Engineer: The target is a bacterial response regulatory domain-containing protein, with this sequence: MDKAILCVDDEKSILDSLKGQLKRNLGHDFIIEQAEDAKEAMEVLEELMLEQDIQVVVIVSDWLMPDIKGDEFLTEVHARWPGIKKILLTGHANVDAVQRLTNNDSLYAMLQKPWQEDELINTIQSGL

The starting binder is a nanobody, numbered sequentially along its chain: EVQLVESGGGLVQAGGSLRLSCVASGITLGFHLTAWYRQPPGNERDWVATIVGGVTLYADSVKGRFTVSRDNAKNTLYLQMNSLEPEDTATYYCWDKAKRIWGQGTLVTVSS

The predicted pose of the binder on its target:
């Protein structure tokens, strides 16, 4: 069964950076997919896991997205696919959102923007 | 194998301080969620503090008195406990979300 990592961020430059870092470190083992908002992310998750039989193992998602907040998105993903490790990547820590995600067991890890490539890769690998 | 080992517990008088350590082996502590819990004698295990990334969260009963921190070079999670009260008496456990494992615990007894 093929495995994937999904990156979700409304900024293309962030997605390009994430994809580049993940592909050079993990691309031989994982498909790296991206989405620009929560609606697209859910469509990608459904296509990969329900239609293509590809297991999404990690989501890296921004907190602030145009359609819904990242904590709402990650909470919904956790309810449907609790096995996916969810990483929040954010420019500003939101303690209340982190508290909510921690309370419902949705959050695996968090990194702040700007992030270090090795810290991102190590965080992902610890969850695999 | 992945293992968490707590230490630093002991007997301390009310108003005193202790620093607990949780050393991880078989996993690199990083930015993933790790936490401290405690189990008072005869009671359920209660959440104390969480660290995830650069964010720390605390139970209301310990806010302002306890500080959770992480030293990546030593692969160690810490809990600094100040202004201890008899109600803080418990076995303290660290927990790692990456592997969903518990340590074996370290006993803290706070005397009045």
């Amino acid at each position: 069964m093929d495995k994937a990592i999904l990156c979700v961020d409304d900024e293309k430059s962030i997605l390009d950076s994430l994809k580049g870092q993940l592909k050079r470190n993990l691309g031989h083992d994982f498909i790296i997919e991206q989405a620009e908002d929560a609606k697209e992310a859910m469509e990608v998750l459904e296509e990969l896991m329900l239609e293509q039989d590809i297991q999404v193992v990690v989501i890296v998602s921004d907190w602030l997205m145009p359609d819904i907040k990242g904590d709402e998105f990650l909470t919904e993903v956790h309810a449907r696919w609790p096995g996916i490790k969810k990483i929040l990547l954010t420019g500003h820590a939101n303690v209340d959102a982190v508290q909510r995600l921690t309370n419902n067991d949705s959050l695996y890890a968090m990194l702040q923007k700007p992030w270090q490539e090795d810290e991102l890769i190590n965080t992902i690998q610890s969850g695999l | 194998e992945v293992q968490l080992v707590e230490s630093g517990g002991g007997l301390v008088q009310a108003g005193g301080s202790l620093r607990l350590s949780c050393v991880a082996s078989g996993i690199t502590l990083g930015f993933h969620l790790t936490a401290w819990y405690r189990q008072p004698p005869g009671n359920e295990r209660d959440w104390v503090a969480t660290i995830v990334g650069g964010v720390t969260l605390y139970a209301d009963s310990v806010k302002g008195r306890f500080t959770v921190s992480r030293d990546n070079a030593k692969n160690t999670l810490y809990l600094q406990m100040n202004s201890l009260e008899p109600e803080d008496t418990a076995t303290y456990y660290c927990w790692d979300k990456a592997k969903r494992i518990w340590g074996q615990g370290t006993l803290v007894t706070v005397s009045s």

How does it sit?

Analyst: Every structure and outcome here is computed, and none is measured. In CDR1, the binder's Phe31 and Leu33 make backbone hydrogen bonds with target Met110 and Tyr108, along the edge of a strand, while Thr28 and His32 add contacts nearby. In CDR2, Val52, Val55 and Leu57 cover a largely nonpolar patch spanning that strand and a helix. In CDR3, Lys97 and Arg100 form salt bridges with target Asp105, and Ala98 and Lys99 reach the target's C-terminal end.

Engineer: Does Lys99Ser in the binder tend to improve binding or spoil it?

Analyst: It is predicted to spoil it. Lys99 hydrogen-bonds to the backbone of target Leu128, whereas the shorter serine holds no steady contact. The binder's Arg100 also loses its salt bridge, and new contacts from His32 to target Thr123 and Ser126 apparently fail to compensate.

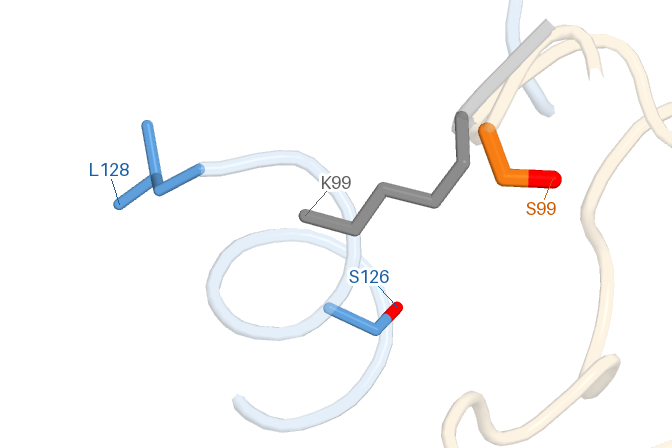
Lys99Ser near target Ser126 and Leu128, with the old side chain gray, the new one orange and target residues blue. The close-ups each come from a single predicted structure, whose polar contacts are dashed; the discussion ignores those that don't recur across predictions.

Engineer: Does Leu33Phe reduce affinity for the target?

Analyst: Yes, predicted affinity falls. Besides its backbone bond, this CDR1 leucine rests against target Thr102. A rigid ring may fit poorly there, but the mutant's placement is too uncertain to say.

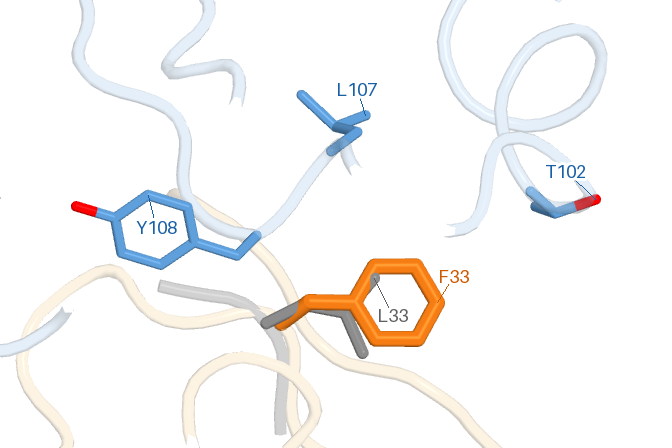
Leu33Phe beside target Thr102, Leu107 and Tyr108.

Engineer: Does Val52Leu improve binding, or is it a liability?

Analyst: It is a major liability in the predictions. Val52 in CDR2 nestles against target Leu107 and Ala109, and with leucine no reliable binding arrangement emerges. Both are nonpolar, so I suspect the site lacks room for the longer side chain.

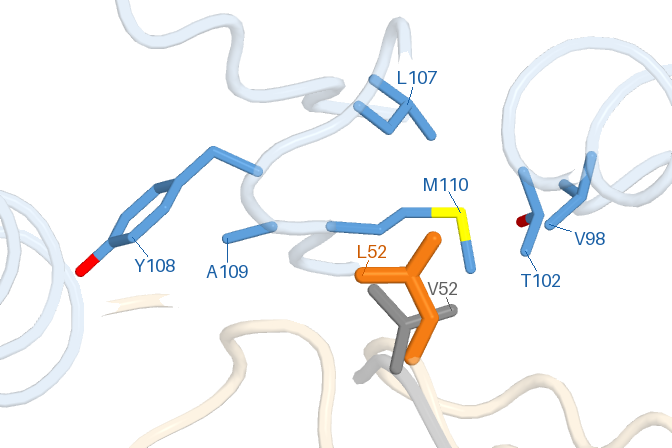
Val52Leu with target Leu107, Ala109 and Met110.

Engineer: Should I worry about Val55Ile?

Analyst: Yes, binding is predicted to worsen. Val55, also in CDR2, lies against target Val98 and Met110. Isoleucine adds just one carbon, yet the complex becomes uncertain, which suggests a close fit.

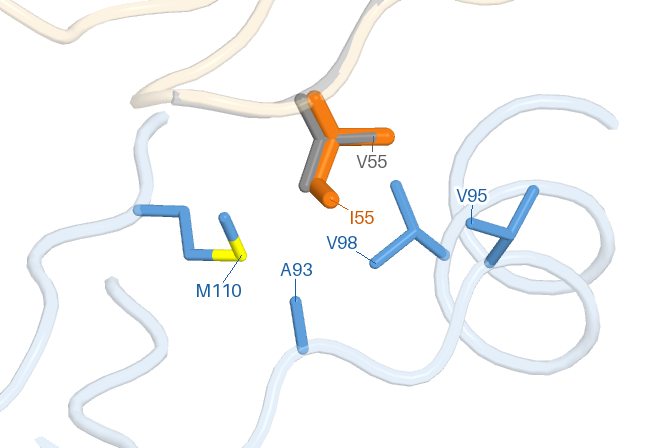
Val55Ile near target Val95, Val98 and Met110.

Engineer: Does Thr50Val tend to help or hurt?

Analyst: It is expected to hurt badly. Thr50 in CDR2 only grazes target Thr102, and the mutant cannot be placed with confidence. Valine trades a hydroxyl for a methyl at similar size. That hydroxyl may support the binder's own structure, but the contacts don't explain so large a drop.

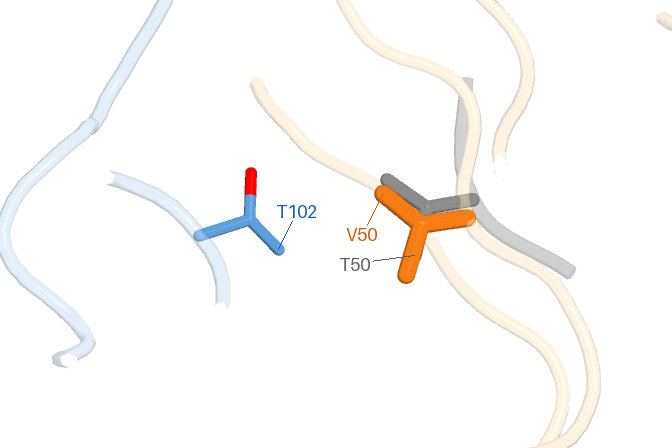
Thr50Val beside target Thr102.

Engineer: Does Leu33Met lower affinity?

Analyst: Yes, it lowers computed affinity. Methionine is nonpolar and flexible, but it yields no dependable counterpart to leucine's contacts with target Thr102 and Tyr108. As with phenylalanine, being greasy seems insufficient.

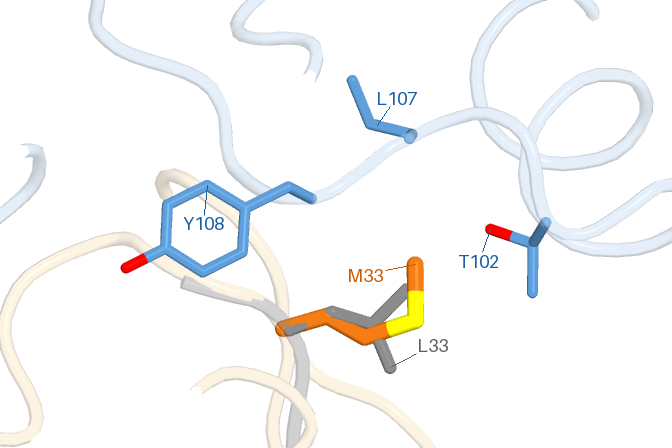
Leu33Met with target Thr102, Leu107 and Tyr108.

Engineer: Is Gly53Ser an improvement or a liability?

Analyst: A predicted liability. Gly53 in CDR2 just brushes target Met110, and serine leaves the docking in doubt. Glycine permits tight approaches and backbone angles that other residues resist, and either could matter here.

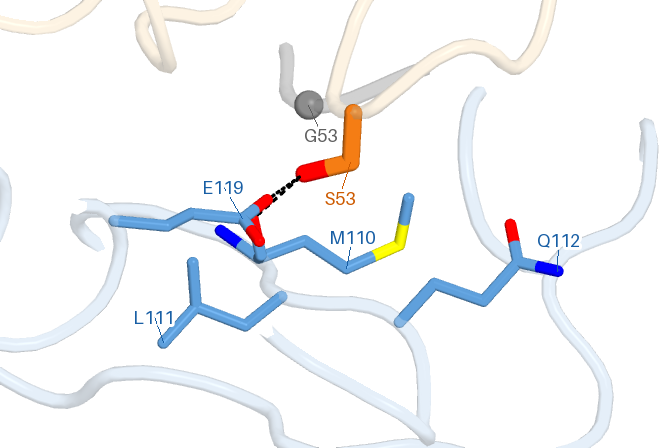
Gly53Ser near target Met110, Leu111, Gln112 and Glu119.

Engineer: Is Leu57Lys cause for concern?

Analyst: Yes, modelled binding gets much worse. Leu57 in CDR2 leans on Gln99 and Thr102 of the target's helix, while the lysine mutant finds no convincing position. Partly burying a charge where leucine sat is a plausible cost.

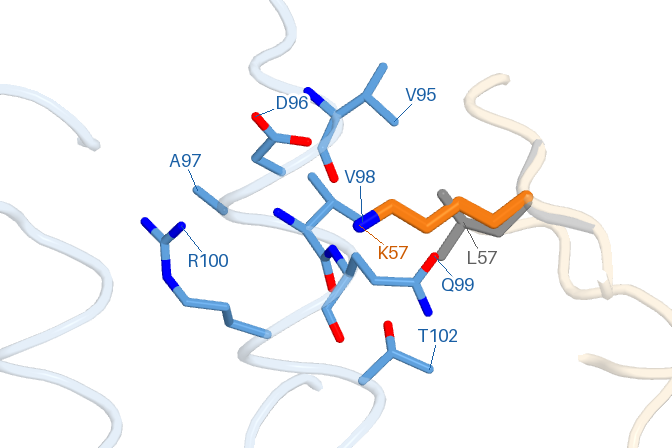
Leu57Lys, laid onto the earlier design's pose, beside target Val98, Gln99 and Thr102.

Engineer: Which way does Val55Met tend to move binding?

Analyst: Toward weaker binding, as predicted. Valine's contacts with target Val98 and Met110 give way to an uncertain complex. Methionine's flexibility does not rescue a larger residue here, perhaps because the site prefers valine's compact shape.

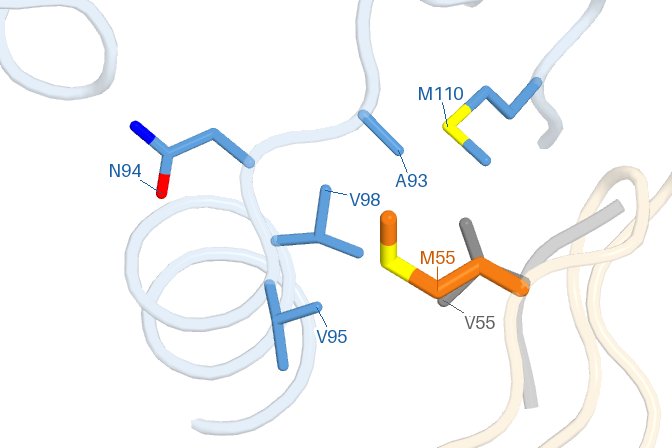
Val55Met near target Val95, Val98 and Met110.

Engineer: Does Trp95Phe reduce affinity?

Analyst: No, predicted affinity stays about the same. Neither ring at this CDR3 position touches the target steadily. The binder's His32 trades target Ala109 for Ser126, and Leu33 gains packing against Tyr108, to little net effect. The starting design remains the running best.

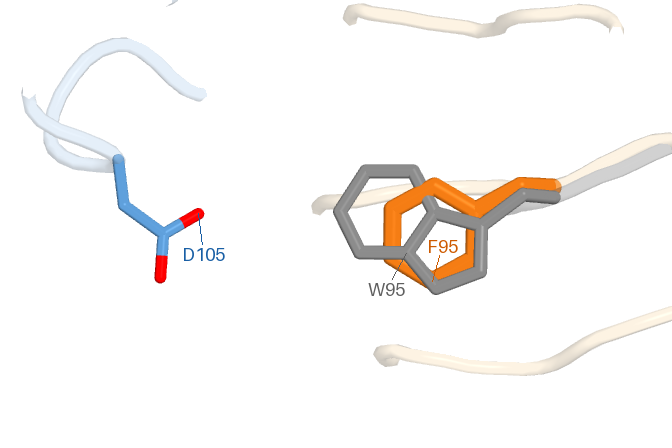
Trp95Phe with target Asp105.

Engineer: Does Val55Ala improve binding, or count against it?

Analyst: It counts against predicted binding, and the pose is again unreliable. Alanine offers less surface to target Val98 and Met110. With both larger and smaller replacements losing, I infer that valine matches the available space.

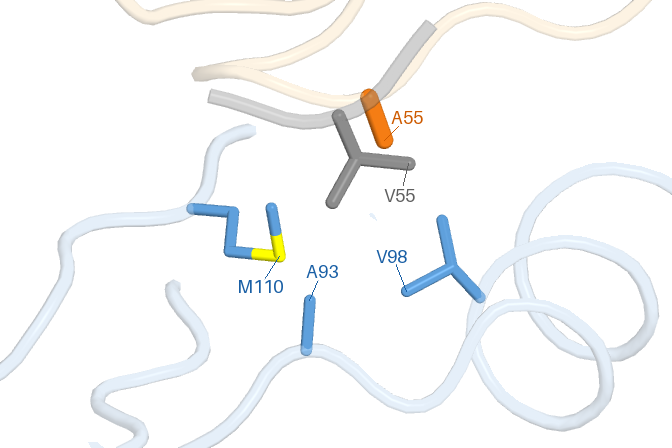
Val55Ala beside target Ala93, Val98 and Met110.

Engineer: Should Phe31Ile worry me?

Analyst: Yes, binding is expected to suffer greatly. Phe31 in CDR1 bonds to the backbone of target Met110 and packs against Leu111 and Glu119. Isoleucine gives no trustworthy pose, possibly because it cannot replace the ring's broad, flat surface.

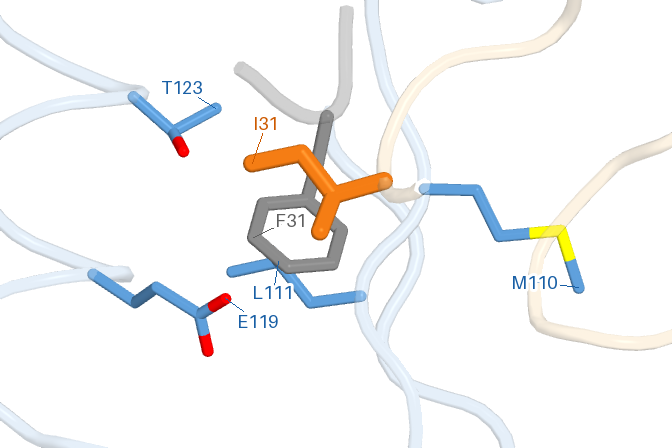
Phe31Ile with target Met110, Leu111, Glu119 and Thr123.

Engineer: Does Leu33Ile tend to strengthen binding or weaken it?

Analyst: It weakens predicted binding sharply, and the contacts with target Thr102 and Tyr108 can no longer be assigned. Isoleucine has leucine's atoms but branches nearer the backbone, so shape seems to matter more than size.

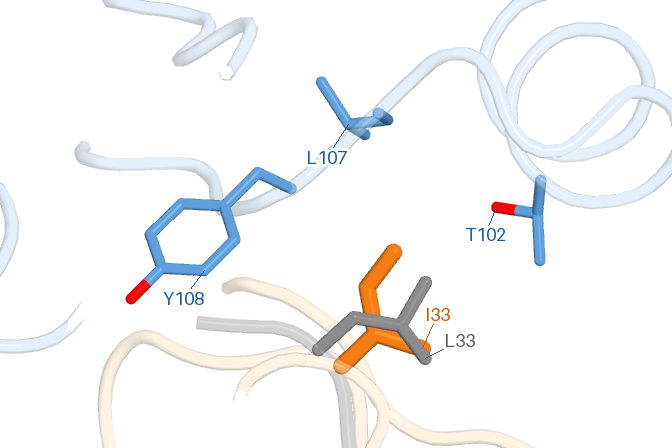
Leu33Ile beside target Thr102, Leu107 and Tyr108.

Engineer: Does Gly54Asp reduce affinity?

Analyst: No, it raises predicted affinity, and this mutant becomes the running best. Gly54 in CDR2 skims target Met110, while aspartate lightly touches Gln112. Such faint contact doesn't explain the gain, though aspartate often suits turns and might steady the loop.

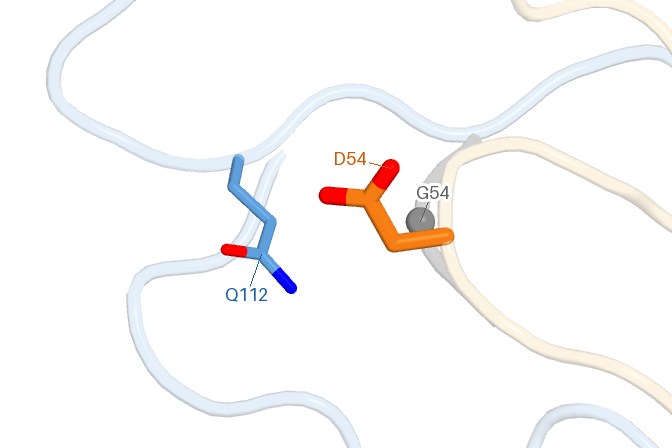
Gly54Asp near target Gln112.

Engineer: With Asp54 carried forward, is Leu33Arg a benefit or a liability?

Analyst: A liability for modelled binding. In the running best, Leu33's only steady contact is its backbone bond to target Tyr108. Arginine keeps that, packs against Thr102, forms a salt bridge with Asp105 and hydrogen-bonds to the backbone of Leu107. Those extra contacts don't account for the loss. Stripping water from the charge may cost more than they return, and leucine stays.

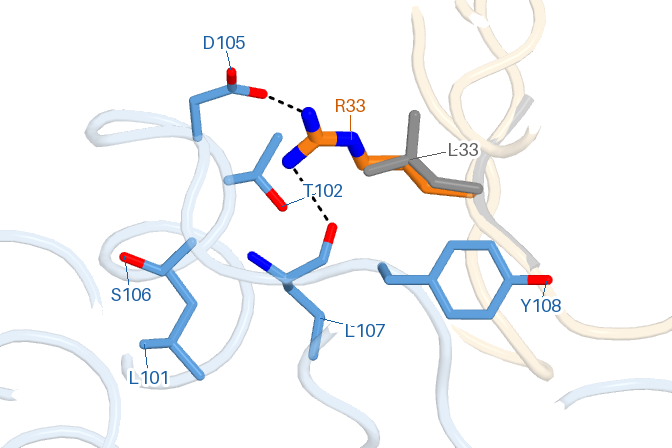
Leu33Arg with target Thr102, Asp105, Leu107 and Tyr108.

Engineer: Should I be worried about the binder's Arg100Glu?

Analyst: No, it is predicted to enhance binding, and it joins Asp54 in the running best. With Asp54 present, this CDR3 arginine already lacks its original salt bridge to target Asp105, and glutamate makes no steady contact either. Longer-range electrostatics could contribute, but direct contacts offer no explanation.

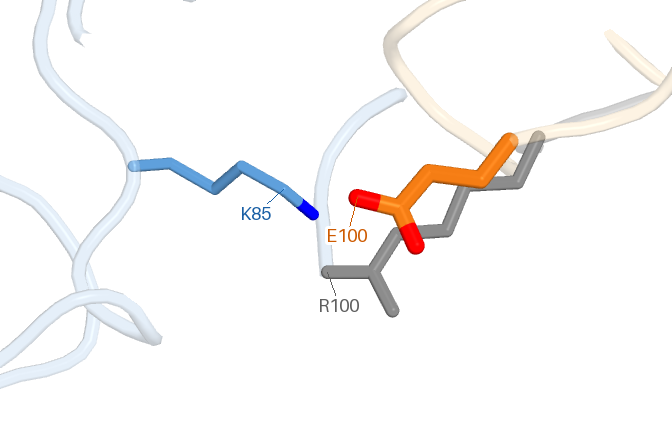
Arg100Glu in the binder, with target Lys85.

Engineer: Which design comes out best overall?

Analyst: Gly54Asp + Arg100Glu, which has a confidently modelled interface and far better predicted binding than the start. Its sequence is: EVQLVESGGGLVQAGGSLRLSCVASGITLGFHLTAWYRQPPGNERDWVATIVGDVTLYADSVKGRFTVSRDNAKNTLYLQMNSLEPEDTATYYCWDKAKEIWGQGTLVTVSS

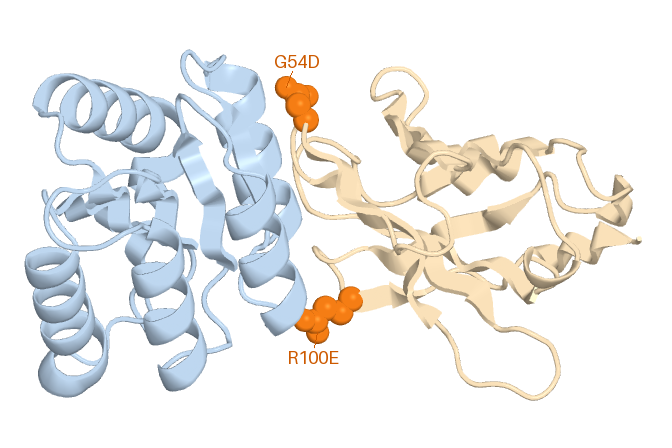
The final complex, with the target pale blue, the binder pale orange and the side chains that differ from the start as orange spheres.

Engineer: So what does this target want from a binder?

Analyst: The predictions favor backbone pairing with target Tyr108 and Met110, supported by closely fitted nonpolar side chains. On the binder, that means an aromatic Phe31, leucines at 33 and 57, and compact valines at 52 and 55, with Thr50 and Gly53 preserved.

In CDR3, they favor Lys99 reaching the backbone of target Leu128. The binder's Lys97 pairs with target Asp105, and His32 and Ala98 pack against Tyr108, though no swap tests those three positions. Acidic residues are favored at the peripheral binder positions 54 and 100, for reasons that remain unclear.

The changes to avoid are resizing or rebranching the nonpolar core, shortening Lys99, and putting a positive charge at 33 or 57. At this site, the predictions favor keeping the fitted center and varying the rim.